# Design review: nanobody variants against a Pyricularia EthD domain-containing protein

The target is an EthD domain-containing protein from Pyricularia.

Target sequence: MLSTTPSPVTIIAFVSRKPGTTLEDFKTYFETKHAPWVISLVEAGCGPQVLPLSYARYYLNDGRPATLPVGPGDYDAVSCVTFRDMQHRDAYLAEITKRYEAIGADEETFMDRSRLKVMTCSDMTW

Starting nanobody, numbered sequentially rather than by an antibody scheme: DVQLVESGGGLVQAGGSLRLSCAASGFTHPQLVLYWGRQAPGKGREWVSGILVIFDVRAYASSVKGRFTISRDNAKNTLYLQMNNLKPEDTALYYCARHVRSLGKSRYWGQGTQVTVSS

Computed backbone of the complex, before any changes:
Amino acid sequence: MLSTTPSPVTIIAFVSRKPGTTLEDFKTYFETKHAPWVISLVEAGCGPQVLPLSYARYYLNDGRPATLPVGPGDYDAVSCVTFRDMQHRDAYLAEITKRYEAIGADEETFMDRSRLKVMTCSDMTW
Amino acid sequence: DVQLVESGGGLVQAGGSLRLSCAASGFTHPQLVLYWGRQAPGKGREWVSGILVIFDVRAYASSVKGRFTISRDNAKNTLYLQMNNLKPEDTALYYCARHVRSLGKSRYWGQGTQVTVSS
Repeated sequence: MLSTTPSPVTIIAFVSRKPGTTLEDFKTYFETKHAPWVISLVEAGCGPQVLPLSYARYYLNDGRPATLPVGPGDYDAVSCVTFRDMQHRDAYLAEITKRYEAIGADEETFMDRSRLKVMTCSDMTW
Repeated sequence: DVQLVESGGGLVQAGGSLRLSCAASGFTHPQLVLYWGRQAPGKGREWVSGILVIFDVRAYASSVKGRFTISRDNAKNTLYLQMNNLKPEDTALYYCARHVRSLGKSRYWGQGTQVTVSS
């Protein structure tokens, strides 16, 4: 049974690749350019203590069945960013907000931002 | 059709306060970020403060943190910037803007409102 004590919080994003790109190119850019760059921007702004506990990216239809609730044809990736608590999440998001135009411009090079869906979870179970 | 109208600027002595307003109309799409920028004469645009709407997370440029407070009133569809302890270097044309996630890059700038801080 989960306690009433606060748990890590997670931001979940559902991501579609930019039309006309391959899943391979989308994954390569996300993993080698975009994600590391975003993390470096946040670290430069507020130091390593603001970085998320984890930043996982799950790629759908990468030669195997999706294990997430989103159907294979709807999205190409699910990202999960996990924080100690809401205060940690908000500190990270403040750095994202400051740089939103630059991050968004980079996202437009490899993802379809019109389909981007973001939500939060306040509890984690296993 | 989105229109942004800034108001509340004026002439104020150093150490004084002003509250800027940005009235918005025609918001029919989810707004991801609402923000204030400024441009001093002969200088480039400077990002001042923004709200990431879905999470209500507020961010400030280091030059104004602790002196300026961004807020919004959803019922009035209005964005505010409370500016305290104003300094001559805060003199600029202040404008509000939005970044809309869907349907490409739509950014809207009002005509701005002038803030002049005398020493």

All structures and binding effects described here are computed estimates, and none has been tested by experiment.

## 1. Ile54→Asp

Ile54→Asp, in CDR2, is predicted to bind better than the starting design. The isoleucine only grazes target Val118, and the aspartate makes no steady contact in this model, while binder Leu52 gains packing against target Tyr100. A polar side chain may suit this little-buried position, although the contacts do not clearly explain the gain. Asp54 is carried forward.

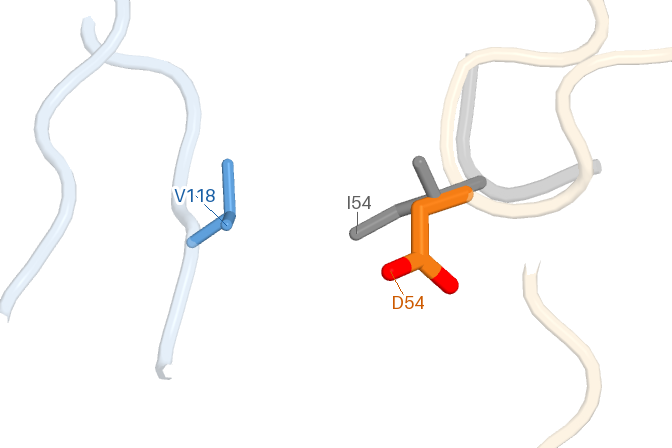
Ile54→Asp beside target Val118, with the old side chain in gray, the new one in orange and target residues in blue. In every panel, a dashed line is a polar contact in that particular model; the text goes by what most predictions agree on, which may be fewer bonds.

## 2. Phe55→Arg

With Phe55→Arg in CDR2, the variant scores far below the best design so far. The phenylalanine rests against target Ile11, Arg89, Leu93 and Val118, a mostly hydrophobic patch where strands meet a helix. With arginine, the nanobody cannot be placed reliably on the target. A positive charge is probably a poor match for these nonpolar side chains and for target Arg89. Phe55 stays.

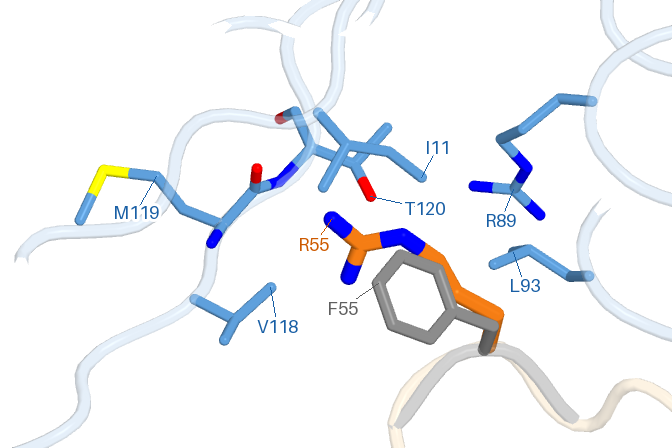
Phe55→Arg overlaid on the earlier design's pose, near target Ile11, Arg89, Leu93 and Val118.

## 3. Leu103→Arg

The CDR3 variant Leu103→Arg is expected to be a stronger binder than the best design so far. Leucine hardly reaches target Asp112 and Ser114. Arginine forms a salt bridge with the aspartate, and it both hydrogen-bonds to the serine and lies against it. The gain likely comes from giving a polar, acidic spot a complementary partner. Arg103 is kept alongside Asp54.

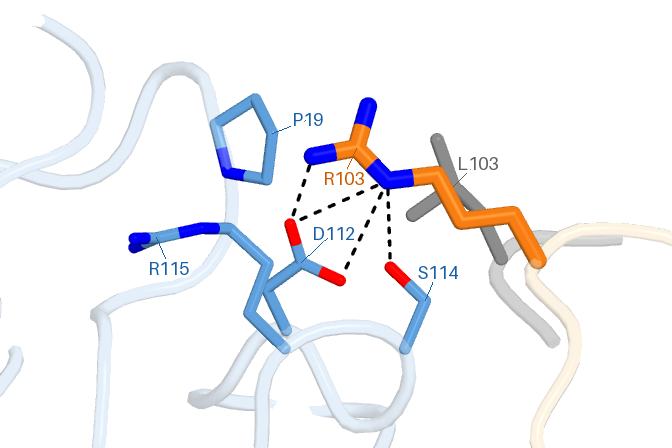
Leu103→Arg with target Pro19, Asp112, Ser114 and Arg115.

## 4. Arg58→Trp

Arg58→Trp, in CDR2, is predicted to bind much worse than the best design so far. The arginine only brushes target Ala94, and the tryptophan finds no steady partner. Elsewhere, binder Leu32 and Leu52 lose their packing on target Tyr100, as does binder Arg107 on target Glu101. New hydrogen bonds to target Glu101 and Arg89 do not compensate. The damage appears indirect, perhaps because the bulky ring alters how the nanobody sits. Arg58 is retained.

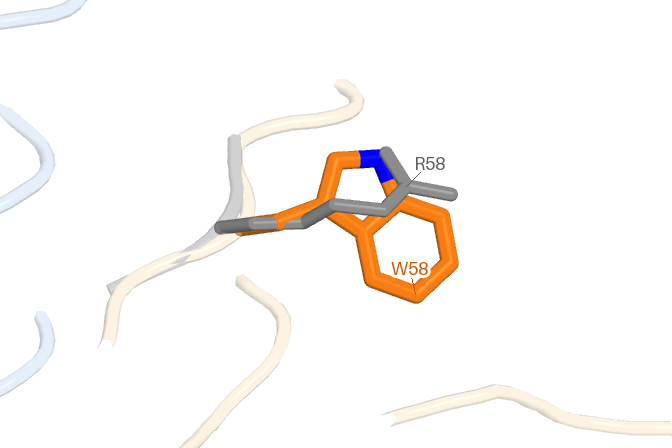
Arg58→Trp, with no target residue near enough to be drawn.

## 5. His29→Gly

In CDR1, His29→Gly scores about level with the best design so far. Neither residue makes steady contact with the target, so removing the imidazole ring seems to take nothing from the interface. The substitution is not adopted.

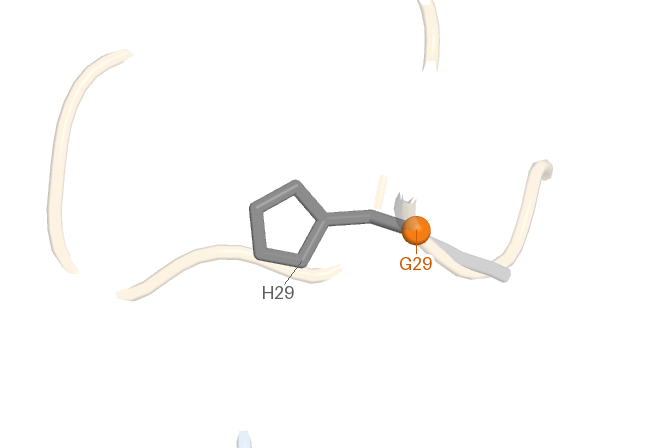
His29→Gly, with no target residue within drawing range.

## 6. Ile51→Ser

The variant with Ile51→Ser in CDR2 is expected to be a weaker binder than the best design so far. Both side chains make only glancing contact with target Thr97. However, the neighboring binder Leu52 loses its packing on target Thr97 and Tyr100. At target Glu101, packing by binder Arg107 gives way to a hydrogen bond from binder Tyr35. Isoleucine may support the loop shape that presents Leu52, and it stays.

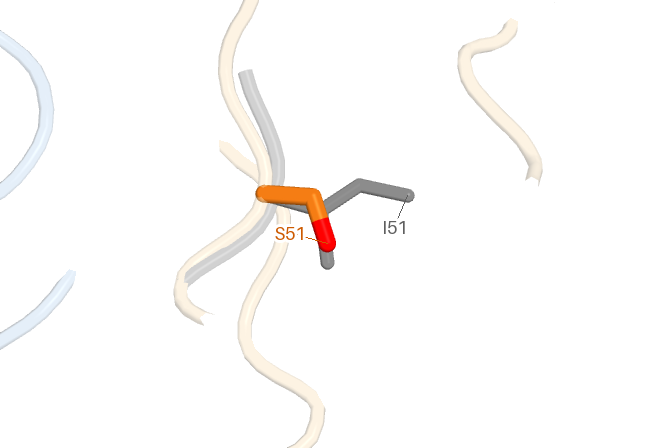
Ile51→Ser, with no target residue close enough to show.

## 7. Val57→Tyr

Val57→Tyr, also in CDR2, scores far below the best design so far. Valine sits against the target helix at Asp90, Leu93 and Ala94, whereas the tyrosine variant yields no dependable model of the complex. The large ring is probably too bulky for a position so close to the helix. Val57 remains.

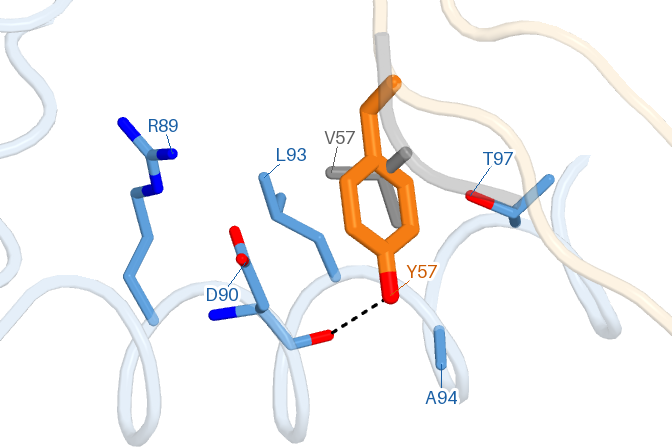
Val57→Tyr with target Arg89, Asp90, Leu93, Ala94 and Thr97.

## 8. Phe55→Asn

With Phe55→Asn, the nanobody is predicted to bind far worse than the best design so far. The substitution removes the CDR2 ring that covers target Ile11, Arg89, Leu93 and Val118, and the binding orientation becomes uncertain. Asparagine is neutral, so avoiding a charge is evidently not enough. It is likely too small and polar for this patch, and it is set aside.

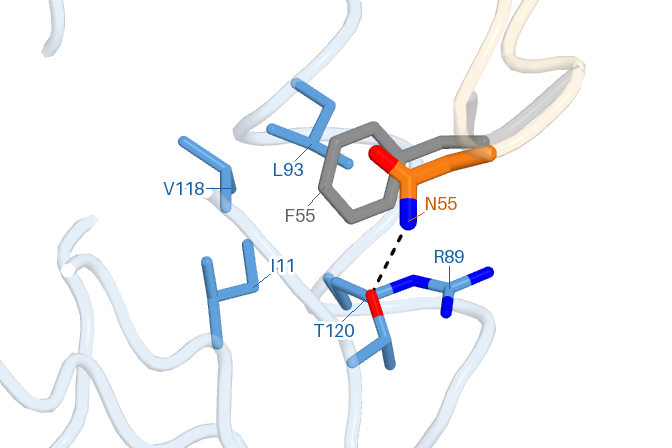
Phe55→Asn with target Ile11, Arg89, Leu93, Val118 and Thr120.

## 9. Gly50→Asp

Gly50→Asp, at the start of CDR2, is expected to give a much weaker binder than the best design so far. Glycine lies just within reach of target Thr97, and the aspartate variant has no trustworthy placement. There may be little room for a side chain here, and burying a carboxylate would add the cost of stripping away its water. Gly50 is kept.

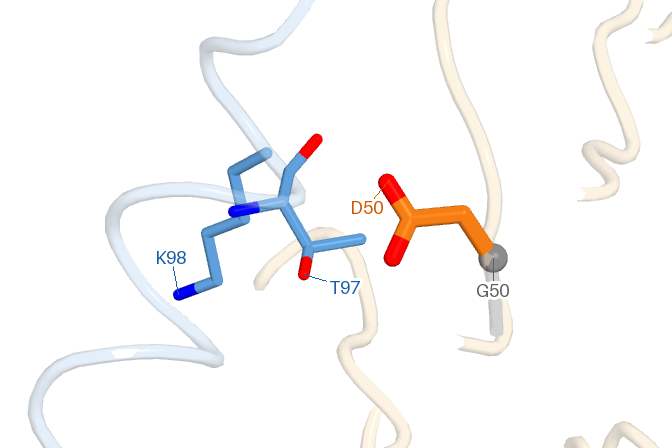
Gly50→Asp overlaid on the earlier design's pose, near target Thr97 and Lys98.

## 10. Arg101→Tyr

The CDR3 variant Arg101→Tyr is predicted to bind about as well as the best design so far. Arginine lies against target Ser114 and hydrogen-bonds to the backbone of target Leu116, while tyrosine packs against Leu116 instead. Binder Arg103 gains contact with target Pro19, and binder Tyr35 hydrogen-bonds to target Glu101, but some packing on target Tyr100 and Glu101 is lost. These exchanges appear to cancel, and Arg101 stays.

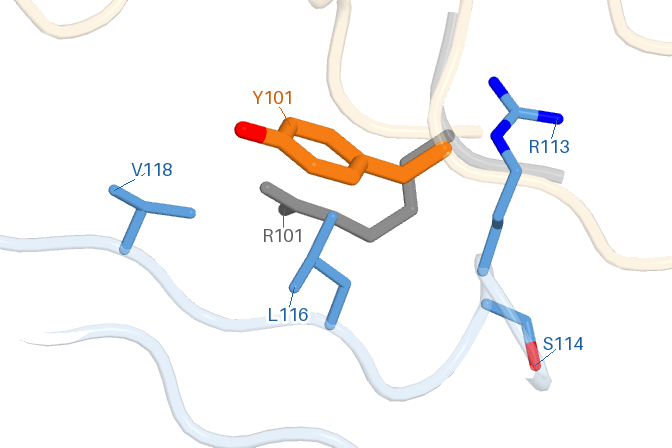
Arg101→Tyr with target Arg113, Ser114, Leu116 and Val118.

## 11. Phe55→Met

Phe55→Met in CDR2 scores below the best design so far. Methionine keeps the contacts with target Ile11, Arg89, Leu93 and Val118, reaches target Met119, and hydrogen-bonds to Arg89 through its backbone. Binder Arg107, meanwhile, loses packing on target Glu101. Being hydrophobic probably spares methionine the larger penalty of arginine or asparagine, but its flexible chain may fill the patch less well than a rigid ring. Phe55 is retained.

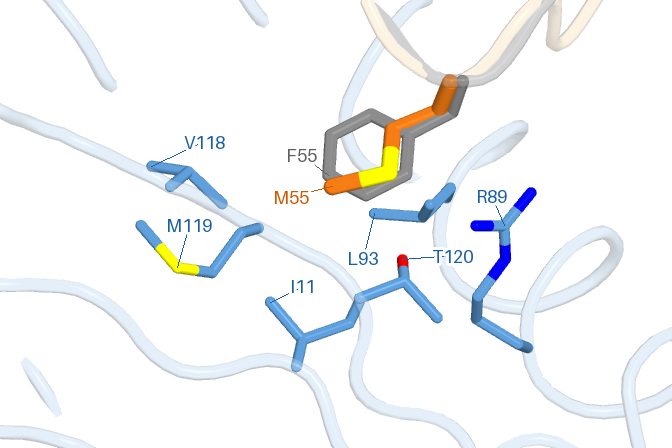
Phe55→Met with target Ile11, Arg89, Leu93, Val118 and Met119.

## 12. Leu52→Thr

A nanobody carrying Leu52→Thr in CDR2 is expected to be a far weaker binder than the best design so far. Leucine spans target Leu93, Thr97 and Tyr100 along the helical face. With threonine, no convincing bound arrangement emerges. The shorter, more polar side chain presumably cannot cover that stretch, so Leu52 stays.

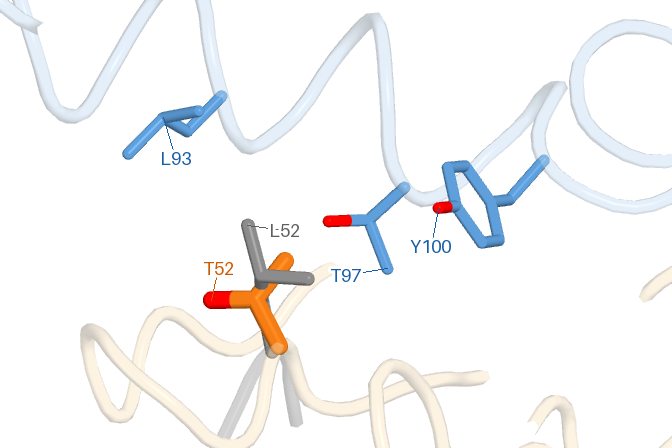
Leu52→Thr with target Leu93, Thr97 and Tyr100.

## 13. Val57→Arg

Val57→Arg in CDR2 is predicted to bind much worse than the best design so far. Valine's packing on target Asp90, Leu93 and Ala94 is replaced by a salt bridge to Asp90, which brings the new positive charge close to target Arg89. Binder Phe55 loses its contact with Arg89, and binder Leu32 and Ala59 lose theirs with target Tyr100 and Lys98, respectively. Repulsion and lost packing seem to outweigh both the salt bridge and new contacts at target Glu101. The substitution is dropped.

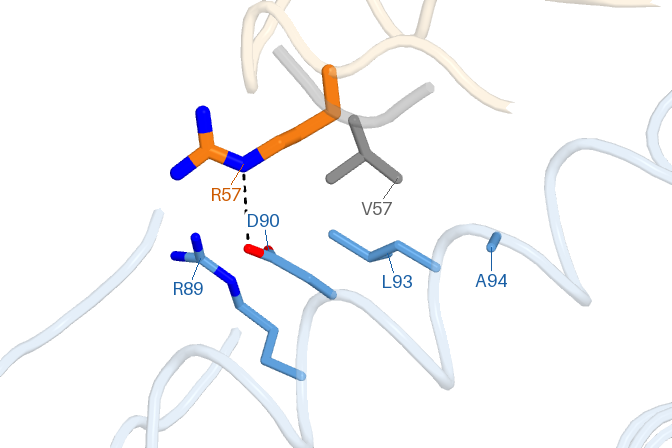
Val57→Arg with target Arg89, Asp90, Leu93 and Ala94.

## 14. Val33→Gly

In CDR1, Val33→Gly scores above the best design so far. Valine presses against target Tyr100, which glycine scarcely reaches. Binder Leu32 shifts from Tyr100 to target Arg113, and binder Tyr35 gains packing and a hydrogen bond at target Glu101, while binder Val57 loses packing on target Asp90 and Ala94. Removing the side chain may let the nanobody settle more comfortably around Tyr100. The Tyr35 contacts also appear in lower-scoring variants, so they do not guarantee a gain. Gly33 joins Asp54 and Arg103.

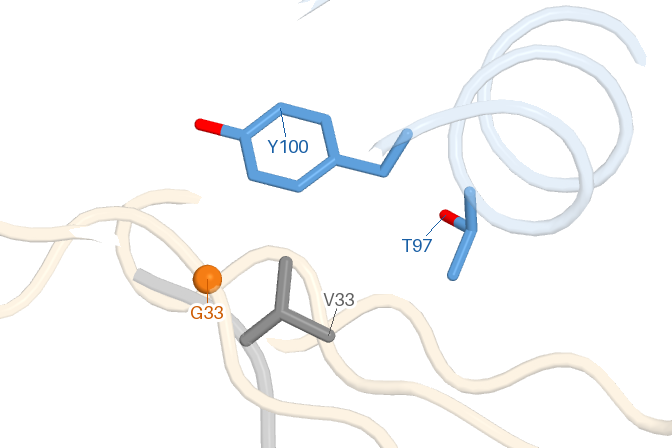
Val33→Gly with target Thr97 and Tyr100.

## 15. Val57→Ile

With Val57→Ile in CDR2, the variant scores on a par with the best design so far. Valine now packs only against target Leu93, and isoleucine extends to target Asp90 and Ala94 as well. In exchange, binder Leu52 loses packing on target Ile96 and Thr97. The extra carbon seems to redistribute contact along the helix without net benefit, and Val57 is kept.

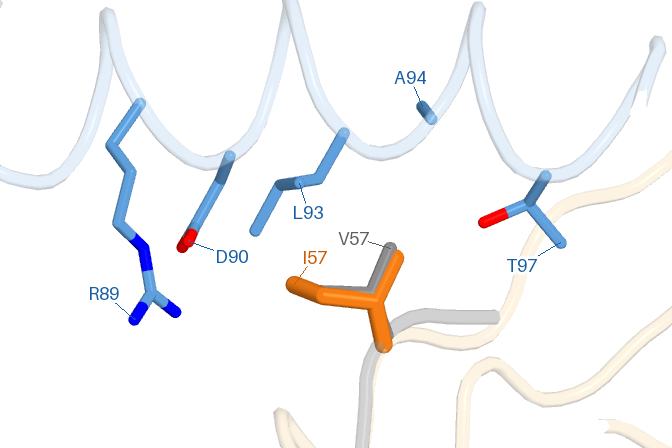
Val57→Ile with target Arg89, Asp90, Leu93, Ala94 and Thr97.

## 16. Gly50→Ala

The CDR2 variant Gly50→Ala is predicted to bind worse than the best design so far. Like glycine, alanine only skims target Thr97. Binder Ala59 loses packing on target Ala94, and binder Asp54 loses the contact it now has with target Val118, while binder Ser106 gains one with target Arg113. Even a methyl group may nudge CDR2 out of place, which fits the larger penalty for aspartate. Gly50 remains.

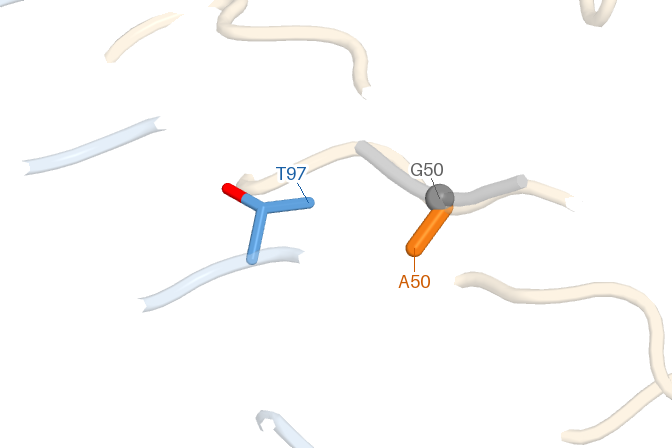
Gly50→Ala beside target Thr97.

## 17. Gly33→Ile

Gly33→Ile in CDR1 is expected to make a weaker binder than the best design so far. Where glycine only grazes target Tyr100, isoleucine packs against both it and target Thr97. Binder Leu32 returns from target Arg113 to Tyr100, and binder Val57 regains target Asp90 and Ala94. Binder Tyr35 and Leu52 lose packing on target Glu101 and Ile96, respectively. This largely reverses the shift seen with Val33→Gly, suggesting that a branched side chain here forces a less favorable fit. Gly33 stays.

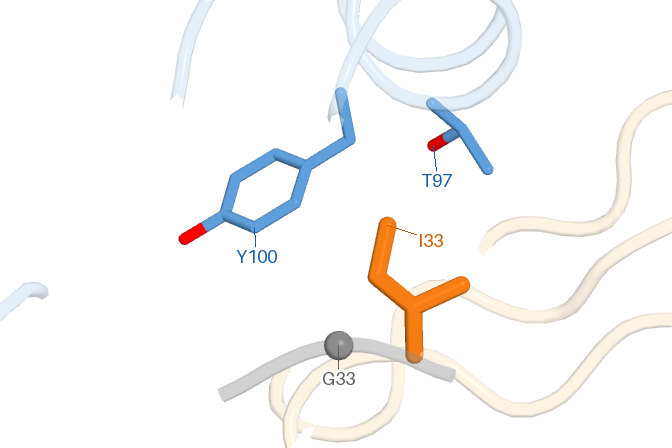
Gly33→Ile with target Thr97 and Tyr100.

## 18. Phe55→Glu

Phe55→Glu in CDR2 scores far below the best design so far. Without the ring against target Ile11, Arg89, Leu93 and Val118, the complex cannot be modeled with confidence. Glutamate could in principle pair with Arg89, but the mostly nonpolar surroundings appear to disfavor a charge of either sign. Phe55 is kept.

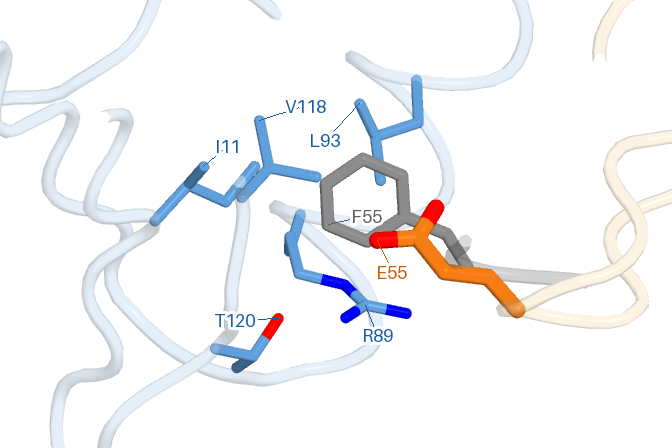
Phe55→Glu overlaid on the earlier design's pose, near target Ile11, Arg89, Leu93 and Val118.

## Final design

The best design overall carries Val33→Gly + Ile54→Asp + Leu103→Arg. It is predicted to bind far better than the starting nanobody, and its interface is modeled with confidence.

Final sequence: DVQLVESGGGLVQAGGSLRLSCAASGFTHPQLGLYWGRQAPGKGREWVSGILVDFDVRAYASSVKGRFTISRDNAKNTLYLQMNNLKPEDTALYYCARHVRSRGKSRYWGQGTQVTVSS

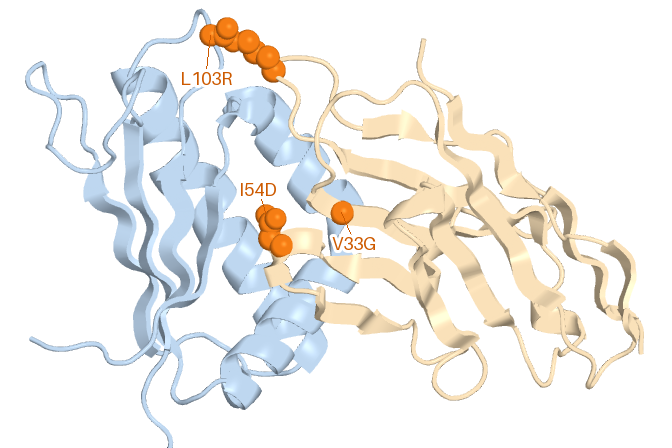
The whole final complex, with the target in pale blue, the binder in pale orange and the side chains that differ from the start as orange spheres.

## What this target wants from a binder

The predictions favor a hydrophobic CDR2 face. Binder position 55 does best with phenylalanine on the patch around target Ile11, Leu93 and Val118, where methionine is a poorer substitute. Position 52 favors leucine over threonine along the helix, and position 57 accepts valine or isoleucine. Binder Ile51 and Arg58 are worth keeping despite having little direct contact. At positions 33 and 50, glycine outperforms every alternative tried, probably by leaving room for target Tyr100 and Thr97.

In CDR3, the models favor polar complementarity, most clearly arginine at position 103 opposite target Asp112. Position 101 accepts arginine or tyrosine. In the final model, binder Tyr35, His99, Ser106 and Arg107 form a polar network with target Glu101, Glu108 and Arg113, while binder Trp47, Ala59 and Trp109 add packing, though no variant tests these positions.

The predictions argue against charged or small polar residues on the hydrophobic CDR2 face, tyrosine or arginine at position 57, and added bulk at positions 33 and 50. A new contact or salt bridge is best judged together with its neighboring charges and the packing it displaces.